# A nanobody against a Sel1 repeat protein

Target, a Sel1 repeat protein from Candidatus Methanomethylophilus sp. 1R26 (possibly one domain of it): MYNLAVMYHEGEGVPKDPQKAAEWYGKASDAGHPEAQYNLGLMLLYGNEIPADPQKALSLFEKAAKAGVQDAKDAMKLARERLSDPEQ

Starting binder, a 120-residue nanobody: QVQLQESGGGLVQPGGSLRLSCAASGSIGSIYLMGWYRQDPGKGRELVALIFSDGNLRYAGSVKGRFTISRDNAKNTVYLEMSSLKPEDTAVYYCNAVAFSPSRYLRNFWGQGTQVTVSS

Predicted complex (target, then binder):
């Protein structure tokens, strides 16, 4: 699930498909995959390829950080800042 | 090891212009986005501008129309052209990059920051 999501997201061996990437990250995230939680969180934080959801992004980053994804700690700070200034 | 090196900060009078540059060194992987944030002491980091790998741009409302972000993919370099600068633009500006590292998850990279001061 996770490796397939990254292939669609980066466009490795297949054309980029960010919507399929988010779908597969979602499945891996629901199964507890911490890197999938983190990557999906970033997509929701930026809202470029899929609609933004900074509250869901923060929740996913918290789960990923608990599971040892160190980059998720900084991402939580960005999500909190986005939530405190919704015009971002 | 990946490093982001900012340059172009400094002191300028209101109404002036500056150009910030940020070059990524090392094996950064496939770039997802590059951009700029800024921070006043005691505050959180504020988004200034982002450029995504698909070419989409994002600007904070406070800088739209005055700042322009651009990218040189051959050099892994992002630029911020700042014009019509105001005292409110005074901050430390941080370069940001997000990339698919060799570990295949998105890695967030930050520069050390460059000071921009707009003195009235």
């Amino acid at each position: 699930m996770y490796n397939l999501a990254v292939m669609y997201h980066e466009g490795e061996g297949v054309p980029k498909d960010p919507q399929k990437a988010a779908e597969w990250y979602g499945k891996a995230s629901d199964a507890g995959h911490p890197e999938a939680q983190y990557n999906l969180g970033l997509m929701l934080l930026y809202g470029n390829e899929i609609p933004a959801d900074p509250q869901k992004a923060l929740s996913l980053f918290e789960k990923a950080a608990k599971a040892g994804v160190q980059d998720a700690k900084d991402a939580m700070k960005l999500a909190r800042e986005r939530l405190s200034d919704p015009e971002q | 090891q990946v490093q982001l090196q900012e340059s172009g900060g400094g002191l300028v009078q209101p109404g002036g212009s500056l150009r910030l540059s940020c070059a990524a060194s090392g094996s950064i992987g496939s770039i997802y986005l590059m951009g700029w944030y800024r921070q006043d002491p005691g505050k959180g980091r504020e988004l200034v501008a982002l450029i995504f790998s698909d070419g989409n741009l994002r600007y904070a409302g406070s800088v739209k129309g005055r700042f322009t972000i651009s990218r040189d993919n051959a050099k892994n370099t992002v630029y911020l052209e700042m014009s019509s600068l105001k005292p409110e633009d005074t901050a430390v500006y941080y370069c940001n990059a997000v990339a698919f590292s060799p570990s295949r998850y998105l890695r967030n990279f930050w520069g050390q920051g460059t000071q921009v001061t707009v003195s009235s």

The site is mostly helical. The nanobody's CDR3 loop reaches target residues Tyr2, Tyr38, Asn39, Leu42 and Asp71, CDR1 lies by His9, Glu10 and Glu49, and CDR2 meets Tyr46 and the loop holding Asn48. Numbering is sequential along each chain, with no antibody scheme.

All structures and binding effects here are computed, and only experiments could confirm them. Each round mutates the running best, initially the starting nanobody, and its mutations are carried forward only if they improve the prediction.

## The CDR loops along the helices

Round 1 makes V98L and A99L in CDR3. Val98 only grazes the target's Leu42 and Tyr46, and Ala99 has no steady contact. Is complex formation predicted to be favoured or disfavoured by the pair?

Prediction: Neither; formation is essentially unaffected. Leu98 packs against both target residues, while Leu99 makes no lasting contact. The binder's Tyr32 leaves target Tyr46 and its Phe100 leaves target Val6, which may offset the added packing.

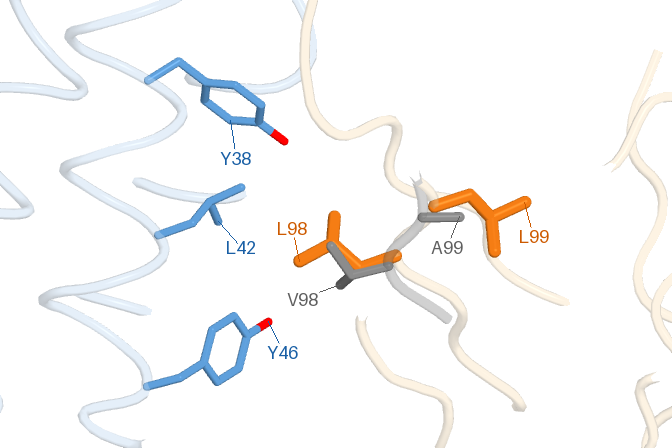
V98L and A99L beside target Tyr38, Leu42 and Tyr46, with old side chains gray, new ones orange and target residues blue. The close-ups each come from a single predicted structure, whose polar contacts are dashed; only those that persist from model to model count as bonds in the text.

Round 2 makes D54S and L106P. Asp54 hydrogen-bonds to target Asn48. Leu106 bonds through its backbone to target Tyr38 and Asn39, and rests against Asn39 and Leu42. Is this variant expected to bind more tightly than the running best?

Prediction: No, less tightly. The model cannot place it reliably. Proline lacks a backbone NH and could disrupt the bonding at 106, though the loss of Asp54 may also matter.

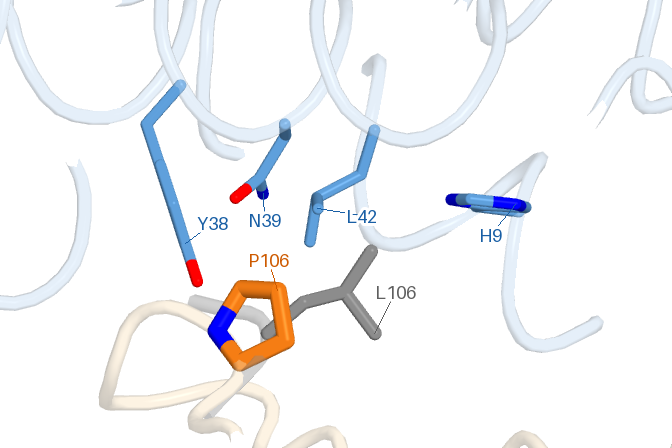
L106P with target His9, Tyr38, Asn39 and Leu42.

Round 3 makes Y32R and N108F. Tyr32 packs against target His9, Tyr46 and Glu49 and hydrogen-bonds to Glu49. Asn108 just brushes target Tyr38, Tyr46, Asp71 and Leu78. Does the pair strengthen or weaken the modelled complex?

Prediction: It does neither. Arg32 forms a salt bridge with target Glu49 and bonds to the His9 backbone, but sits near the like-charged Lys16. Phe108 settles against target Tyr38, Leu42, Ala75 and Leu78. The binder's Ser30 and Asp54 lose their hydrogen bonds, so gains and losses may cancel.

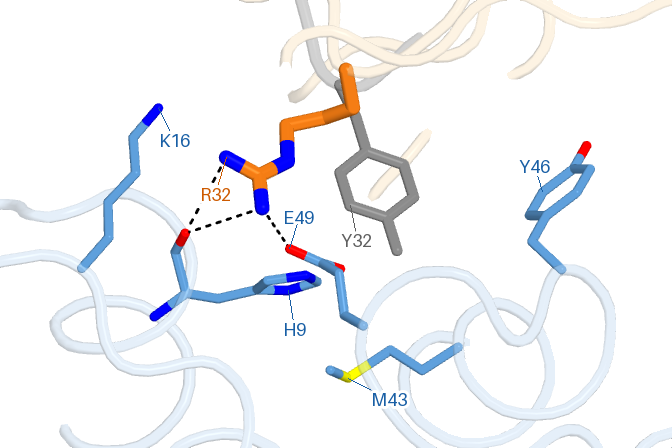
Y32R with target His9, Lys16, Met43, Tyr46 and Glu49.

Round 4 makes S30T and R104P. Ser30 touches and hydrogen-bonds to target Glu10. Arg104 has a backbone bond to target Tyr2 and a salt bridge with Glu12. Is the variant predicted to strengthen or weaken binding?

Prediction: Neither; binding stays about the same. Thr30 retains a hydroxyl and the contacts with Glu10. Pro104 keeps the backbone bond but gives up the salt bridge, suggesting that this charge pair is dispensable.

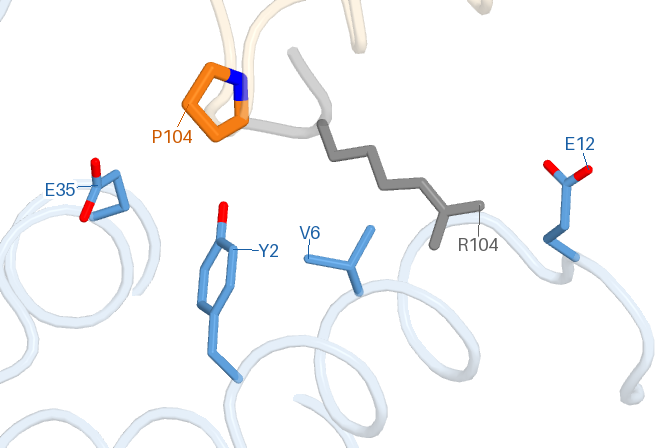
R104P with target Tyr2, Val6, Glu12 and Glu35.

## CDR2 beside the target's Asn48

Round 5 makes F52R and N56F. Phe52 lies against target Tyr46 and Asn48, and Asn56 hydrogen-bonds to Asn48. Is modelled complex formation favoured or disfavoured by these mutations?

Prediction: Strongly disfavoured. No dependable bound arrangement emerges. One mutation replaces a packing ring with a charge and the other replaces a polar partner with a bulky ring, so either could be responsible.

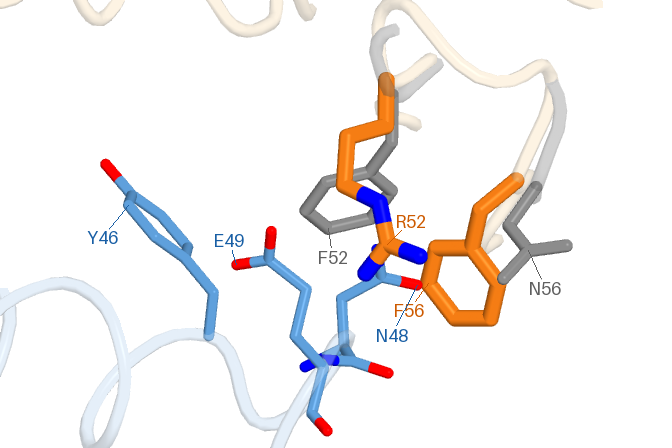
F52R and N56F, with the variant laid onto the earlier design's pose, near target Tyr46, Asn48 and Glu49.

Round 6 makes F52V alone, changing the ring that touches target Tyr46 and Asn48. Is this variant expected to bind more tightly than the running best?

Prediction: No, less tightly. Val52 still reaches Asn48 but loses Tyr46, and the binder's Ser30 and Tyr32 also shed contacts. Being hydrophobic is apparently not enough here; the shape of phenylalanine seems to matter.

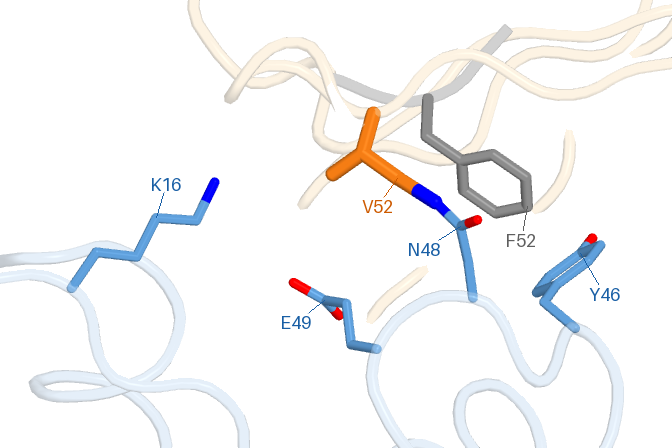
F52V with target Lys16, Tyr46, Asn48 and Glu49.

## CDR3 and CDR2 across the site

Round 7 makes V98L and R104G. Val98 lightly touches target Leu42 and Tyr46, while Arg104 bonds to target Tyr2 through its backbone and pairs with Glu12. Does the combination strengthen or weaken the modelled complex?

Prediction: It strengthens it greatly, and this becomes the running best. Leu98 packs against Leu42 and Tyr46, and the Gly104 backbone bonds to both Tyr2 and target Asn39. Nearby, binder Ser103 gains a backbone bond to Tyr2, and binder Tyr105 touches target Val69 and bonds to Asp71. Glycine's flexibility may let the loop seat better, despite lost salt bridges at binder positions 104 and 107. This round alone cannot divide the credit between the mutations.

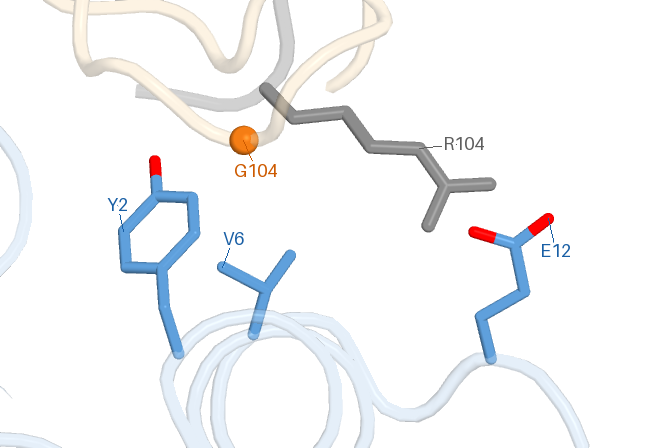
R104G with target Tyr2, Val6 and Glu12.

Round 8 makes N56S and R58H. Asn56 bonds to target Asn48. Arg58 bonds to the backbone of target Tyr46, although it lies near the positive Arg82. Is the variant predicted to strengthen or weaken binding?

Prediction: It weakens it. Ser56 hardly reaches Asn48, and His58 touches target Gln88 instead of bonding to Tyr46. Binder Asp54 also loses its bond to Asn48. The shorter side chains probably cost more in hydrogen bonds than they save in charge repulsion.

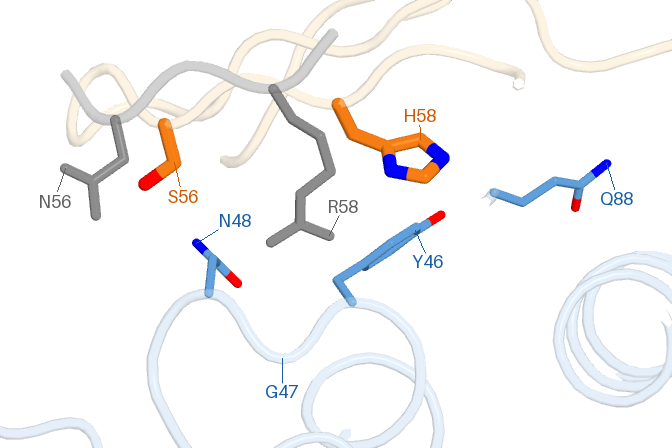
R58H and N56S with target Tyr46, Gly47, Asn48 and Gln88.

Round 9 makes A99L alone, at a position with no steady target contact. Is complex formation predicted to be favoured or disfavoured by it?

Prediction: Favoured, and Leu99 joins Leu98 and Gly104 in the running best. Leu99 itself still makes no lasting contact, but the binder's Asn108 and Trp110 gain hydrogen bonds to target Asp74. The effect is presumably indirect, through the shape of CDR3. This design differs from the round 1 variant only by R104G, which singles out glycine as important alongside these leucines.

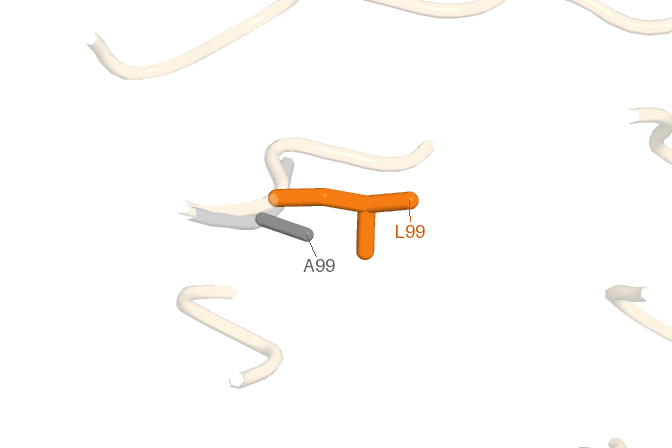
A99L, with no target residue close enough to be drawn.

Round 10 makes R58P and L106S. Arg58 bonds to the target's Tyr46 backbone. Leu106 makes backbone bonds to target Tyr38 and Asn39 and packs against Asn39 and Leu42. Is this variant expected to bind more tightly than the running best?

Prediction: No, far less tightly. Its position on the target is uncertain. Proline cannot supply arginine's hydrogen bond and may distort the strand, while serine lacks leucine's hydrophobic bulk. Either could explain the loss.

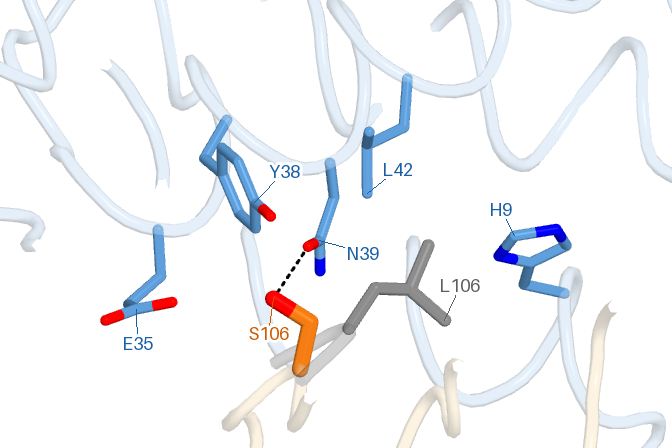
L106S with target His9, Glu35, Tyr38, Asn39 and Leu42.

Round 11 makes F52Y, adding a hydroxyl to the ring that rests on target Tyr46 and Asn48. Does it strengthen or weaken the modelled complex?

Prediction: It weakens it greatly. Like valine, Tyr52 keeps Asn48 and loses Tyr46. Binder Tyr37 also loses a hydrogen bond to Tyr46, and binder Asn108 parts from target Asp71. The hydroxyl may be hard to accommodate without shifting the nanobody.

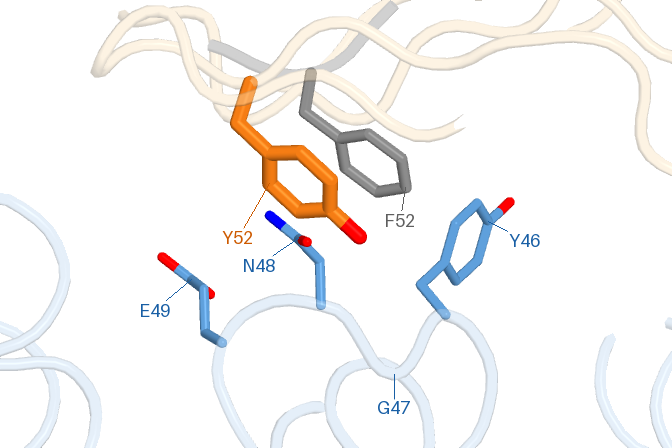
F52Y with target Tyr46, Gly47, Asn48 and Glu49.

## CDR3 from the target's Tyr2 to Asp71

Round 12 makes S103I and G104T. The Ser103 backbone bonds to target Tyr2, and in the running best the Gly104 backbone bonds to target Asn39. Is the variant predicted to strengthen or weaken binding?

Prediction: It weakens it sharply. Ile103 has no steady contact, and Thr104 bonds to Tyr2 instead of Asn39. Binder Tyr105 loses its bonds to target Tyr2 and Asp71. Both new side chains branch near the backbone, which may restrict the loop's shape.

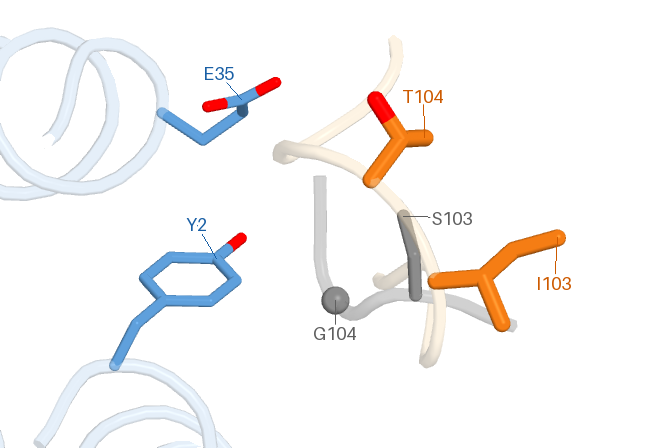
G104T and S103I near target Tyr2 and Glu35, with the old binder laid onto the new pose.

Round 13 makes R107I. Arg107 now only skims target Asp71. Is modelled complex formation favoured or disfavoured by the mutation?

Prediction: Disfavoured. Ile107 makes no steady contact. Binder Tyr37 lets go of target Tyr46 and Leu78, and binder Asn108 loses its backbone bond to Asp71. So light an original contact hardly explains this; arginine may support the loop or complement the acidic surface nearby.

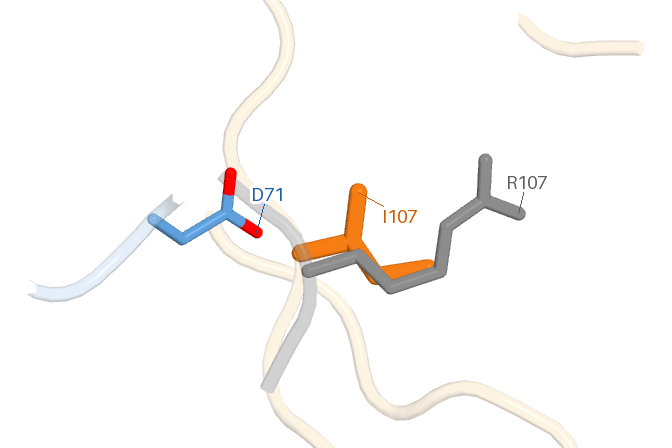
R107I with target Asp71.

Round 14 makes N56T and G104S. Asn56 bonds to target Asn48, and the Gly104 backbone to target Asn39. Is this variant expected to bind more tightly than the running best?

Prediction: No, much less tightly. Thr56 touches Asn48 without bonding, and Ser104 touches and bonds to target Tyr2 in place of Asn39. Binder Ser103 loses its bond to Tyr2, and binder Tyr105 its bond to target Asp71. Even a small side chain at 104 may disturb the loop, but Thr56 could share the blame.

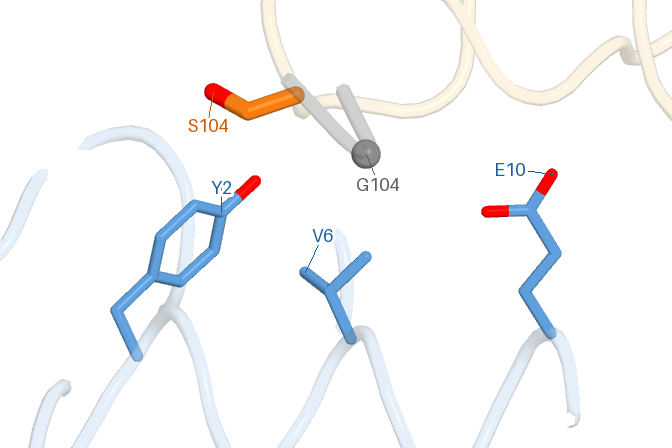
G104S with target Tyr2, Val6 and Glu10.

Round 15 makes F100Y. Phe100 lies against target His9 and Glu10. Does the mutation strengthen or weaken the modelled complex?

Prediction: It does neither. Tyr100 keeps Glu10 and loses His9, with the rest of the interface unchanged. This polar patch seems to tolerate a hydroxyl without rewarding it.

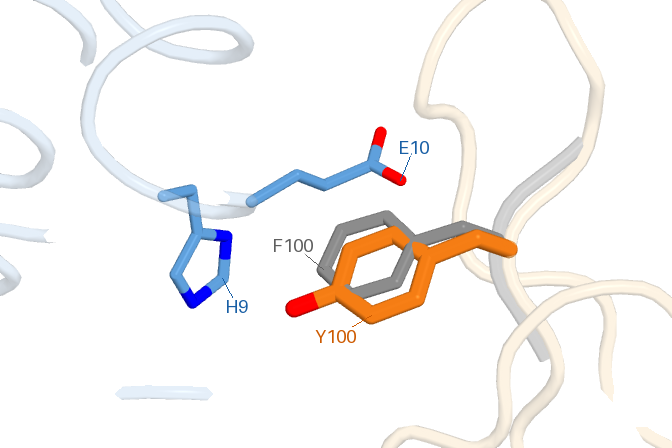
F100Y with target His9 and Glu10.

Round 16 makes S103G. Ser103 meets target Tyr2 through a backbone hydrogen bond. Is the variant predicted to strengthen or weaken binding?

Prediction: It weakens it. Gly103 keeps that bond, so the local contact does not explain the result. Farther off, binder Tyr37 loses target Tyr46 and Leu78, and binder Asn108 loses its backbone bond to target Asp71. Consecutive glycines may leave the loop too mobile.

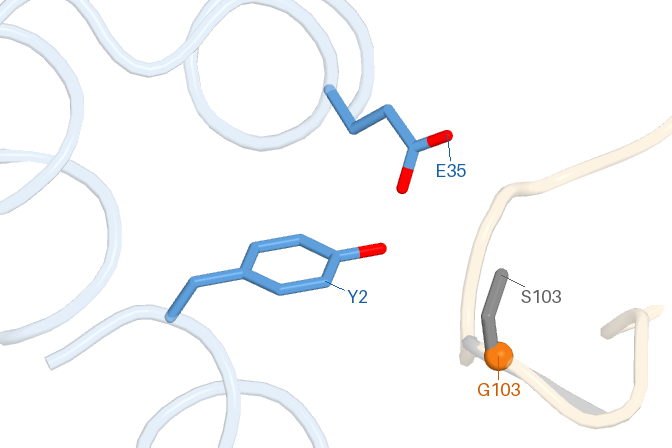
S103G with target Tyr2 and Glu35.

Round 17 makes F100L and Y105Q. Phe100 touches target His9 and Glu10. Tyr105 packs against target Glu35, Tyr38, Val69 and Asp71, bonds to Asp71, and reaches Tyr2 with a backbone bond. Is complex formation predicted to be favoured or disfavoured by the pair?

Prediction: Strongly disfavoured. Leu100 retains only Glu10, and Gln105 only Tyr38. Since losing His9 was tolerated in round 15, removing the broad tyrosine ring is the likelier cause, though it is not tested alone.

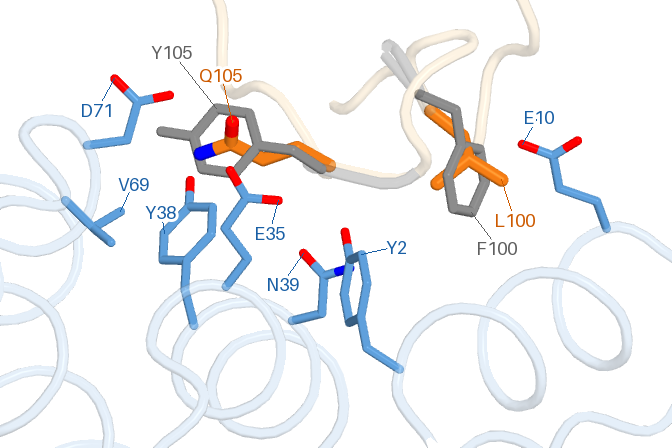
Y105Q and F100L with target Tyr2, Glu10, Glu35, Tyr38, Asn39, Val69 and Asp71.

Round 18 makes S103V and L106H. The Ser103 backbone bonds to target Tyr2. Leu106 bonds through its backbone to target Tyr38 and Asn39 and packs against Asn39 and Leu42. Is this variant expected to bind more tightly than the running best?

Prediction: No, far less tightly. Val103 has no steady contact. His106 keeps the Asn39 bond and touches Leu42, but loses the Tyr38 bond and the packing against Asn39. A polar ring may fit poorly here, and valine may hinder the loop as isoleucine seemed to.

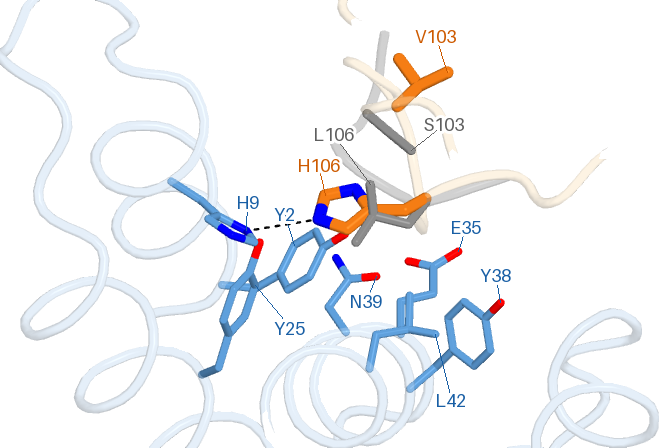
L106H and S103V with target Tyr2, His9, Tyr25, Glu35, Tyr38, Asn39 and Leu42.

Round 19 makes G104F and N108V. The Gly104 backbone bonds to target Asn39. Asn108 now rests on target Asp71, bonds to it through the backbone, and also bonds to Asp74. Does the pair strengthen or weaken the modelled complex?

Prediction: It weakens it greatly. Phe104 makes backbone bonds to target Tyr2 and Asn39 and packs against Val6, but binder Ser103 loses Tyr2. Val108 merely grazes target Tyr38 and Asp71. Lost polar bonds at 108, a less adaptable loop at 104, or both probably outweigh the added packing.

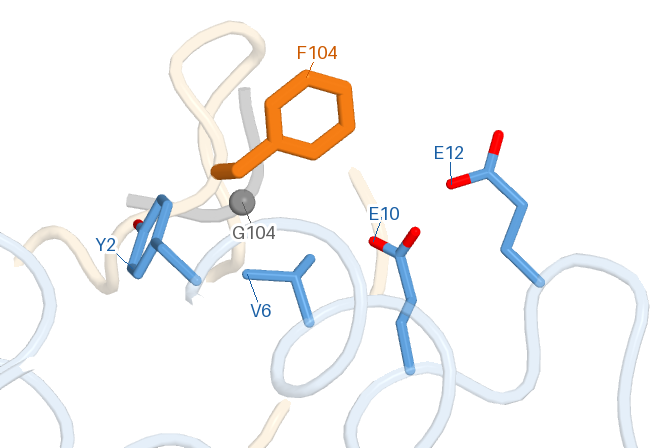
G104F with target Tyr2, Val6, Glu10 and Glu12.

## What this target wants

The best design overall comes from round 9 and carries V98L, A99L and R104G. It is predicted to bind far better than the starting nanobody, with a confidently modelled interface.

Final sequence: QVQLQESGGGLVQPGGSLRLSCAASGSIGSIYLMGWYRQDPGKGRELVALIFSDGNLRYAGSVKGRFTISRDNAKNTVYLEMSSLKPEDTAVYYCNALLFSPSGYLRNFWGQGTQVTVSS

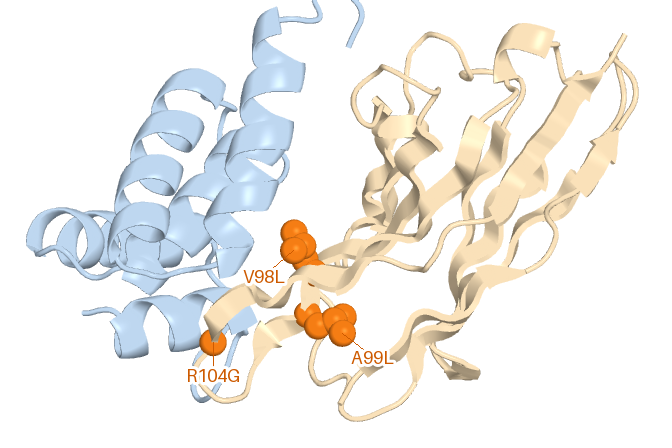
The final complex, with the target pale blue, the binder pale orange and side chains that differ from the start as orange spheres.

The predictions favor a CDR3 that lays its backbone against target Tyr2, Tyr38 and Asn39. Serine at 103 and glycine at 104 suit this arrangement. Tyr105 offers a broad ring and a hydrogen bond to target Asp71, while Leu106 and Leu98 cover target Leu42. Leu99 and Arg107 appear to help with little direct contact, and Asn108 supplies a polar partner for target Asp74.

Around target Tyr46 and Asn48, the predictions favor phenylalanine at binder position 52, with Asp54, Asn56 and Arg58 providing hydrogen bonds. The evidence for those polar residues, and for Tyr105, Leu106 and Asn108, comes from paired mutations and is less certain. Binder positions 30, 32 and 100 look more forgiving.

The predictions argue against shrinking Phe52 or adding a hydroxyl to it, replacing Ser103, restoring a side chain at 104, or putting proline or a polar residue at 106. Extra salt bridges alone are not a reliable guide: several variants with weaker predicted binding regain the one between binder Arg107 and target Asp71. What the predictions favor is close packing and a well-seated loop backbone.